# Editing a minibinder against a Neorhizobium DUF982 protein

The target is a DUF982 domain-containing protein from Neorhizobium.

Target sequence: MFDILGTTTFKPVTIKLRGQARYDVVRDAHEALKLLALEWPIESSPAASEATRLCLRLLNDDAEPNDVRQAFVVAAKEAFAQVEA

Starting binder: MKTLDDIIEDVVDPEEAFEALKNFRRKVIKYVKKNVGDDDDDELFDELRDYINDIFDEVIDLLLEKKYKEAQEEVDDGIEIIEEALA

Computed backbone of the complex, before any changes:
């Protein structure tokens, strides 16, 4: 049922995590969900909550990848200093 | 700290489940922070925070696969270990 091949990926978003020279390149909704849940530096972010919701919808084939990507980029720019979209 | 059973048991919608999981993880983080003490053992807090994230990384995948029983067991086992580390 959760077939994520080809329908959950989007144009990569590169985020520089705080600290050393660590980068995450986010290529799909599953990777985005993990960051939103586990590595998000802001509590109570409506943008992050919306990105989470859309990522879950994309994993269930109920959203457009580009819309989900954009929501994630908006949330990421709020949370991290360097976002390459 | 035995609230995840209520979270999984009460949830019928993936979006609500995921938000509840995120809120529960934050509660666990705050519980650990309070019990470790800010001044004396930041390294223990960092270790436990990393361990909590390892648990929830697995739990997220289990929930996405609808393996709710396994997800609950992973959380229960993880919480037990955290409580022992804080004792």
């Amino acid at each position: 049922m959760f077939d994520i091949l080809g329908t959950t990926t989007f144009k990569p978003v590169t985020i520089k995590l705080r600290g050393q020279a660590r980068y995450d390149v986010v290529r799909d909704a599953h990777e985005a969900l993990k960051l939103l849940a586990l590595e998000w530096p802001i509590e109570s972010s409506p943008a992050a909550s919306e990105a989470t919701r859309l990522c879950l919808r994309l994993l269930n084939d109920d959203a457009e990848p580009n819309d989900v990507r954009q929501a994630f980029v908006v949330a990421a720019k709020e949370a991290f200093a360097q976002v390459e979209a | 700290m035995k609230t995840l059973d209520d979270i999984i048991e009460d949830v019928v919608d993936p979006e609500e489940a995921f938000e509840a999981l995120k809120n529960f993880r934050r509660k666990v983080i705050k519980y650990v922070k309070k019990n470790v003490g800010d001044d004396d053992d930041d390294e223990l807090f960092d270790e436990l925070r990393d361990y909590i994230n390892d648990i929830f990384d697995e739990v997220i995948d289990l929930l996405l696969e609808k393996k709710y029983k396994e997800a609950q067991e992973e959380v229960d086992d993880g919480i037990e270990i955290i409580e022992e580390a804080l004792a």

All structures and outcomes here are computed predictions, and no affinity has been measured.

## Asn53 to Ser, Ile60 to Arg

Both edits fall in the binder's third helix, where Asn53 grazes target Leu38 and Glu39, and Ile60 rests against target Lys34 and Leu38. The candidate ranks far lower than its parent, the starting design. No reliable binding pose emerges. Arginine may be unwelcome beside a lysine and a leucine, though either edit could be responsible.

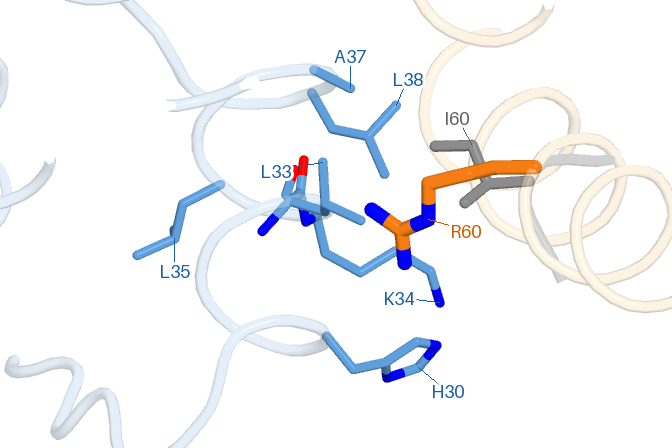
Ile60 to Arg, overlaid on the parent's pose near target Lys34 and Leu38, with the old side chain gray, the new one orange and target residues blue. Each close-up shows one of several predicted models, with close polar atoms joined by dashes; the text goes by what most predictions agree on, which may be fewer bonds.

## Pro14 to Gln

Pro14, in the binder's second helix, only brushes target Leu56. The edit is predicted to boost binding, and this candidate becomes the parent. Gln14 lies against Leu56 and hydrogen-bonds to target Asn60, although binder Phe18 loses contact with target Thr52. Glutamine's reach and polar tip probably explain the gain, since proline offers neither.

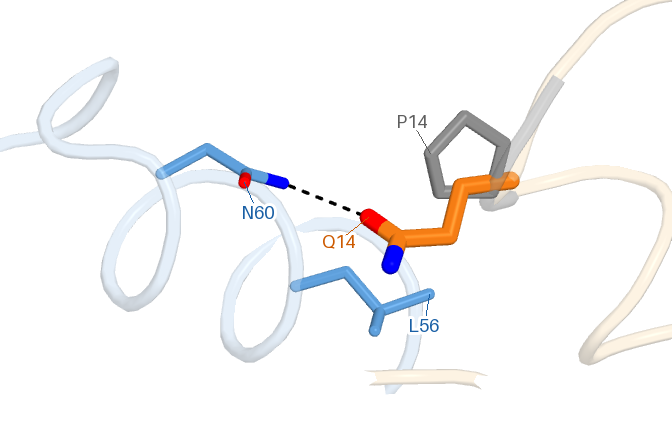
Pro14 to Gln, with target Leu56 and Asn60.

## Arg26 to Val, Ile60 to Gly

Binder Arg26 leans on Glu43 in a target loop, while Ile60 covers target Lys34, Ala37 and Leu38. The predicted effect is strongly negative. Neither replacement keeps a lasting contact with the target. Both are probably too short, and glycine also tends to destabilize helices.

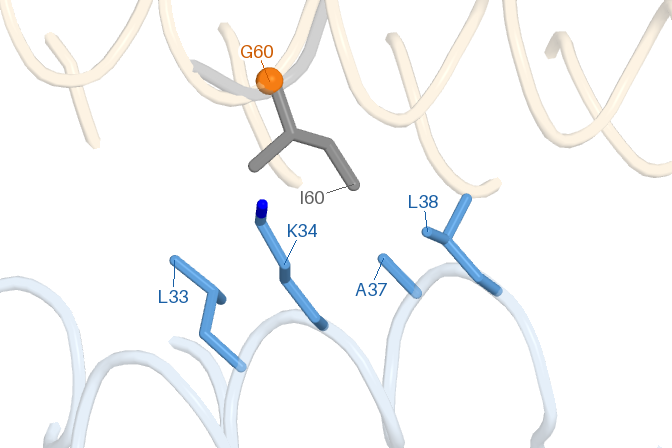
Ile60 to Gly, with target Lys34, Ala37 and Leu38.

## Gln14 to Trp, Phe56 to Leu

The parent's Gln14 meets target Leu56 and Asn60, and its Phe56 skims target Leu38. This candidate badly underperforms in silico. Trp14 still touches target Leu56 and the binder's new Leu56 settles against Leu38, but the hydrogen bond to Asn60 is gone. That loss may contribute, though the two edits cannot be separated.

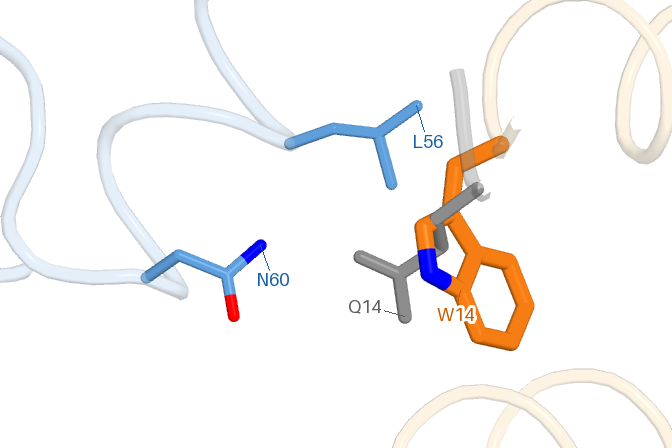
Gln14 to Trp, with target Leu56 and Asn60.

## Arg25 to Trp

Binder Arg25 lies along target Leu38 and hydrogen-bonds to its backbone. The edit is predicted to diminish binding sharply. Trp25 keeps the contact but not the bond. Binder Asn53 and Phe56 now press on Leu38 as Ile60 leaves it, Asp61 loses its salt bridge to target Lys34, and Leu64 loses target Leu33. Arginine's long, flexible hydrogen-bond donor likely anchors the binder in a way the rigid ring cannot.

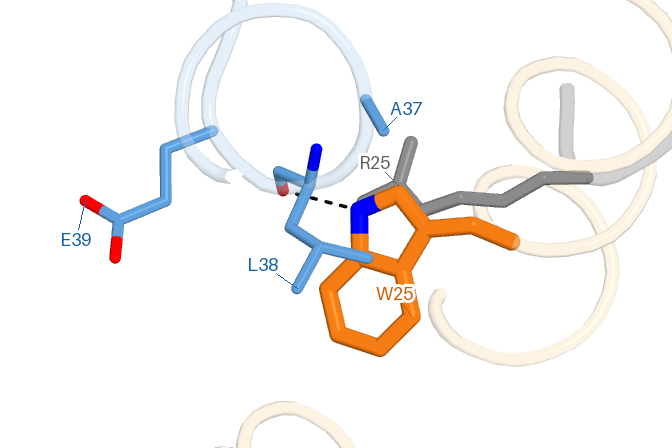
Arg25 to Trp, with target Ala37, Leu38 and Glu39.

## Phe18 to Trp, Glu19 to Pro, Phe56 to Leu

Binder Phe18 sits on target Leu33 and Leu56, Glu19 hydrogen-bonds to target Ser49, and Phe56 grazes target Leu38. Together the edits are predicted to be very harmful. The binder has no dependable pose. Proline may disrupt the second helix, or tryptophan may crowd the two leucines.

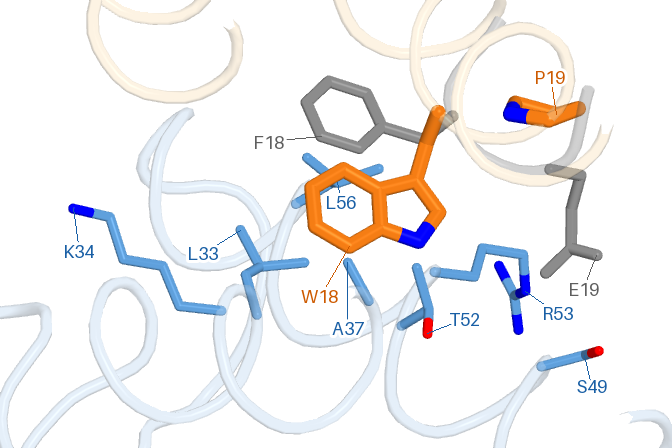
Phe18 to Trp and Glu19 to Pro, with target residues including Leu33, Ser49 and Leu56.

## Asp61 to Glu

Binder Asp61 hydrogen-bonds to target His30 and forms a salt bridge with target Lys34. The edit is predicted to be harmless but no improvement, so the parent stays. Glu61 keeps both interactions, while binder Asp57 stops packing against Lys34. The carboxylate seems to matter more than the length of its stalk.

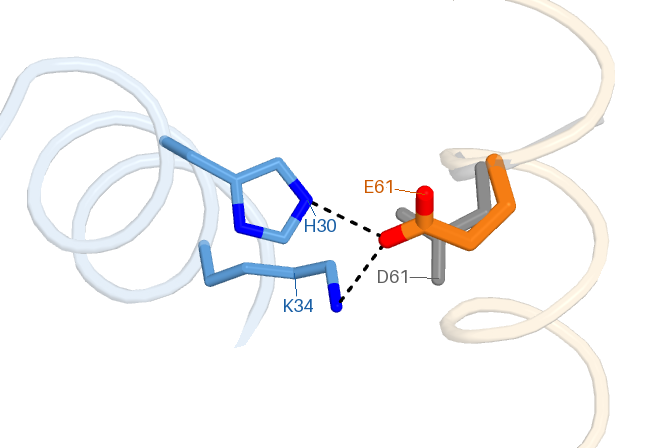
Asp61 to Glu, with target His30 and Lys34.

## Phe18 to Arg

The ring of binder Phe18 spans target Leu33 and Leu56. With arginine there, the design ranks far lower. No convincing pose remains. This lone edit suggests that the leucines need a nonpolar partner, because burying a charge against them strips away its water without compensation.

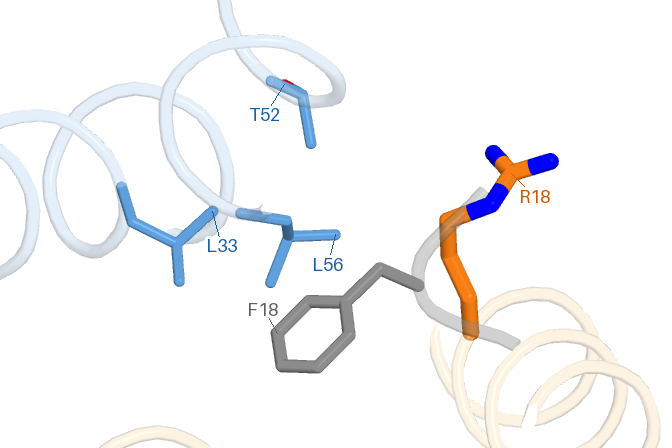
Phe18 to Arg, overlaid on the parent's pose, with target Leu33, Thr52 and Leu56.

## Glu15 to Lys, Phe18 to Asp, Glu19 to Leu

Binder Glu15 lies against target Arg53 and Leu56 and forms a salt bridge with Arg57. Phe18 covers target Leu33 and Leu56, and Glu19 bonds to target Ser49. A steep drop in binding is predicted. The binder's placement becomes uncertain, and each edit is a plausible cause: lysine would face two arginines, aspartate would bring charge to the leucines, and the leucine side chain cannot hydrogen-bond.

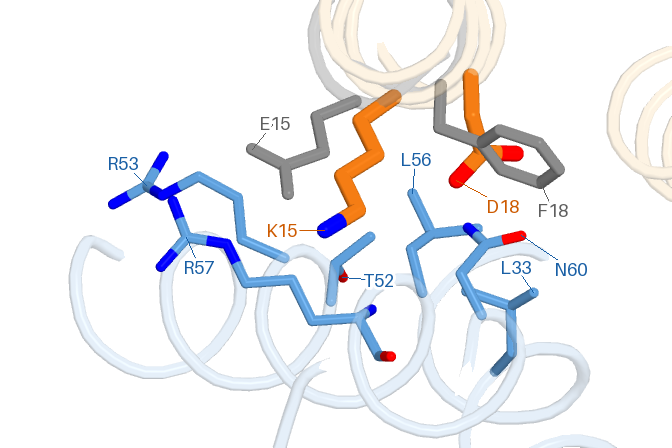
Phe18 to Asp and Glu15 to Lys, overlaid on the parent's pose, with target Leu33, Arg53, Leu56 and Arg57.

## Glu15 to Trp, Asp57 to Trp, Asp61 to Gln

All three original binder residues make salt bridges, Glu15 with target Arg57 and both aspartates with target Lys34. The candidate underperforms by a wide margin in silico. Trp15 rests on target Arg53 and Leu56, Trp57 rests on Lys34, and Gln61 only brushes target His30. Binder Phe18 gains target Ala37 and Thr52, while Ile60 loses Lys34 and Leu38. Packing apparently cannot make up for the missing charge pairs.

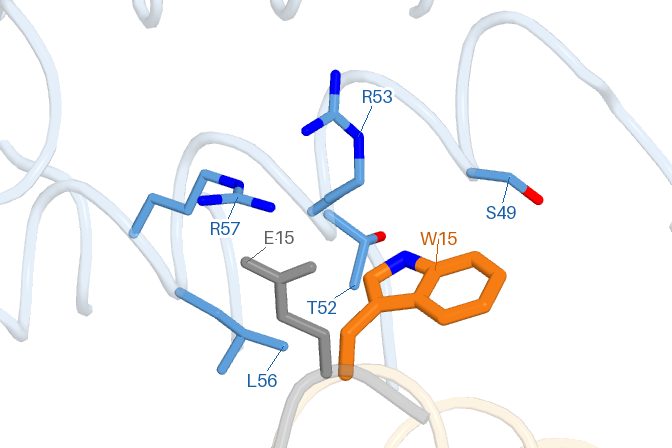
Glu15 to Trp, with target Arg53, Leu56 and Arg57.

## Glu19 to His, Leu64 to His

Binder Glu19 bonds to target Ser49, and Leu64 nestles against target Leu33 and Leu59. The pair is predicted to be severely harmful. No trustworthy pose is found. A polar ring may suit the leucines poorly, but losing the glutamate could matter too.

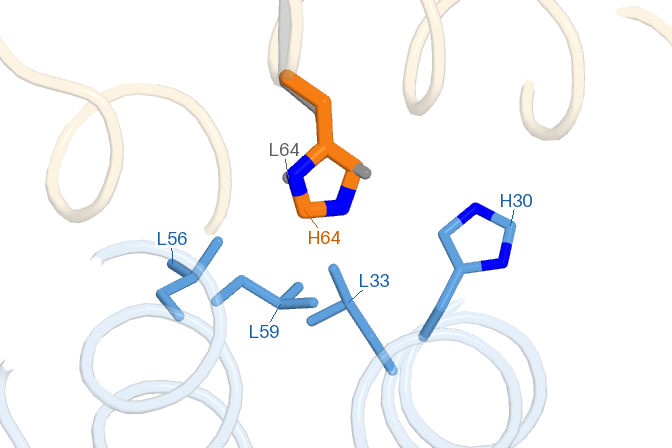
Leu64 to His, overlaid on the parent's pose, with target Leu33 and Leu59.

## Lys22 to Ile, Ile52 to Val

Binder Lys22 touches target Ala37 and hydrogen-bonds to target Thr52, whereas binder Ile52 has no persistent target contact. The candidate outperforms in silico, and both edits pass into the new parent. Ile22 keeps Ala37 without the hydrogen bond, and Val52 stays out of contact. A nonpolar side chain may suit alanine's methyl group better, although an indirect effect of Val52 cannot be excluded.

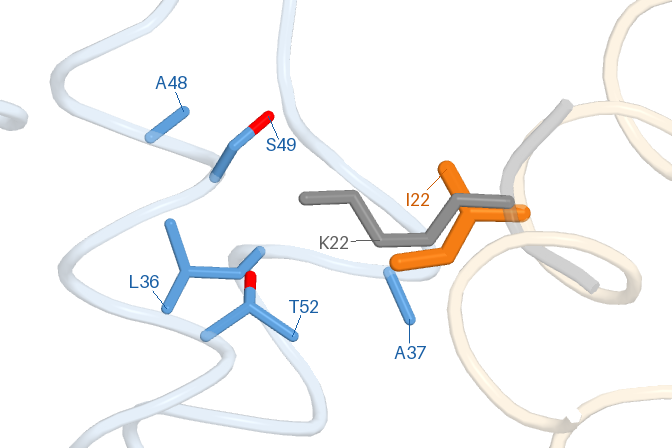
Lys22 to Ile, with target Ala37 and Thr52.

## Asp61 to Trp

In the new parent, binder Asp61 still pairs with target His30 and Lys34. The predicted effect is large and negative. Trp61 rests on His30 but makes neither polar interaction, and binder Leu64 loses target Leu33. Since glutamate is tolerated here, the missing charge is a likely cause, perhaps compounded by bulk.

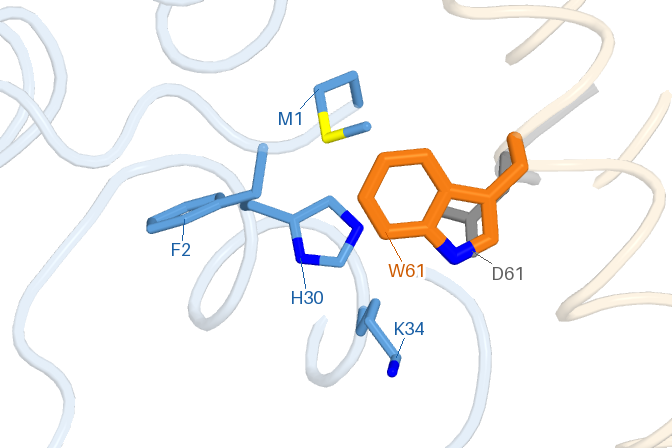
Asp61 to Trp, with target His30 and Lys34.

## Leu64 to Val

Binder Leu64 contacts target Phe2, Leu33 and Leu59. The candidate ranks about level with the parent, which is kept. Val64 reaches only Leu59, while binder Gln14 regains contact with target Leu56. A smaller nonpolar side chain appears sufficient here.

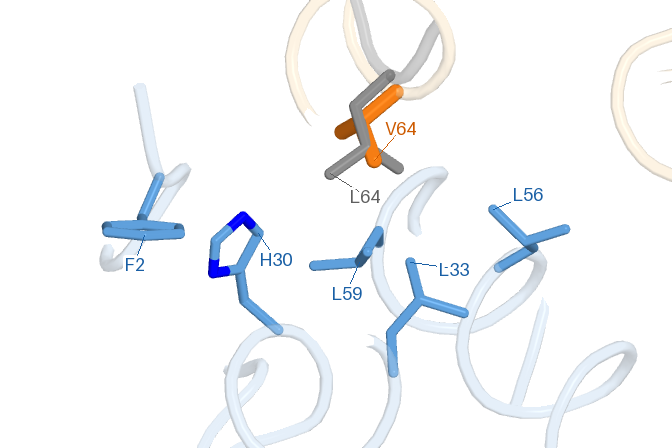
Leu64 to Val, with target Phe2, Leu33 and Leu59.

## Arg25 to Trp in the Ile22, Val52 parent

Binder Arg25 still lies on target Leu38 and bonds to its backbone. The edit is again predicted to diminish binding greatly. The pose shifts, leaving Trp25 hardly in contact with Leu38. Binder Phe56 moves onto target Lys34, Ala37 and Leu38, while Arg26 loses target Ile42 and Glu43, and Asp57 loses Leu38. The same result in two parents strengthens the inference that Arg25 helps position the binder.

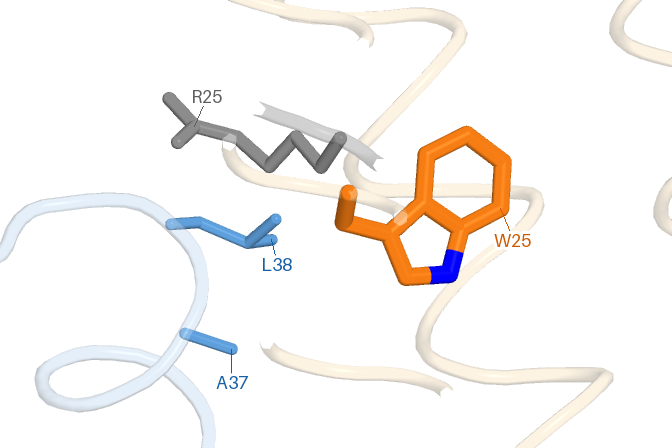
Arg25 to Trp, with target Ala37 and Leu38.

## Phe18 to Tyr, Ile60 to Val, Asp61 to Asn

Binder Phe18 contacts target Leu33 and Leu56, Ile60 contacts target Lys34 and Leu38, and Asp61 pairs with target His30 and Lys34. The candidate ranks much lower. No credible pose survives. Each edit looks conservative, but an added hydroxyl, a shorter side chain and a lost charge may add up.

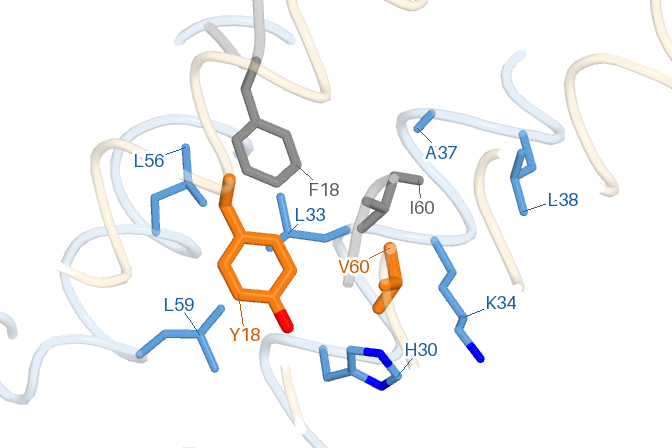
Ile60 to Val and Phe18 to Tyr, with target Leu33, Lys34, Leu38 and Leu56.

## Phe18 to Met, Arg26 to Phe, Ile55 to Val

Binder Phe18 lies on target Leu33 and Leu56. Arg26 touches target Glu43 and hydrogen-bonds to the backbone of Ile42, while Ile55 has no lasting target contact. The combination is predicted to be helpful, and all three edits are kept. Met18 holds both leucines, Phe26 lies against Ile42 and Glu43, and Val55 stays out of contact. Binder Gln14 also picks up target Leu56. Flexible methionine and a ring against the loop may both fit well, but no edit can be credited alone.

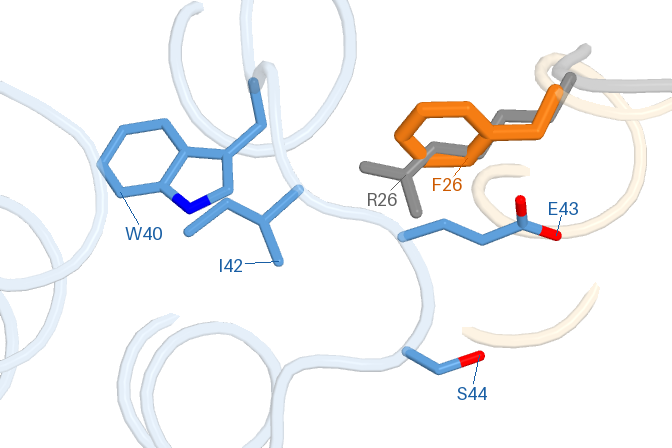
Arg26 to Phe, with target Trp40, Ile42, Glu43 and Ser44.

## What the target wants from a binder

The best design overall carries Gln14, Met18, Ile22, Phe26, Val52 and Val55. It ranks far higher than the start, and its predicted interface is confident.

Final binder: MKTLDDIIEDVVDQEEAMEALINFRFKVIKYVKKNVGDDDDDELFDELRDYVNDVFDEVIDLLLEKKYKEAQEEVDDGIEIIEEALA

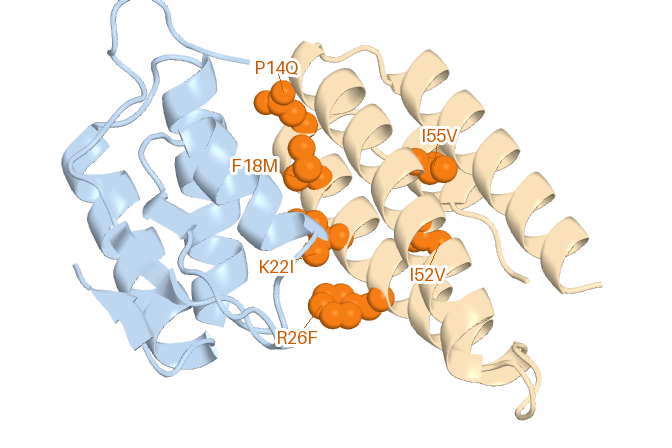
The final complex, with the target pale blue, the binder pale orange and side chains that differ from the start as orange spheres.

The predictions favor a nonpolar center. Binder position 18 takes phenylalanine or methionine against target Leu33 and Leu56, Ile22 meets target Ala37, and Ile60 covers target Lys34, Ala37 and Leu38. Position 64 accepts leucine or valine beside target Leu59, and Phe26 fits the target's Ile42 and Glu43 loop.

Around that center they favor matched polar groups. Binder Gln14 bonds to target Asn60, and Arg25 to the backbone of target Leu38. Binder Glu15 pairs with target Arg57, Asp57 and an acidic residue at 61 pair with target Lys34, and the unedited Lys30 pairs with target Glu43.

The clearest things to avoid, each predicted from a lone edit, are arginine at binder position 18 and tryptophan at 25 or 61. Replacing binder Glu15, Glu19 or Ile60 also ranks poorly every time, but only alongside other edits, so those warnings are less certain.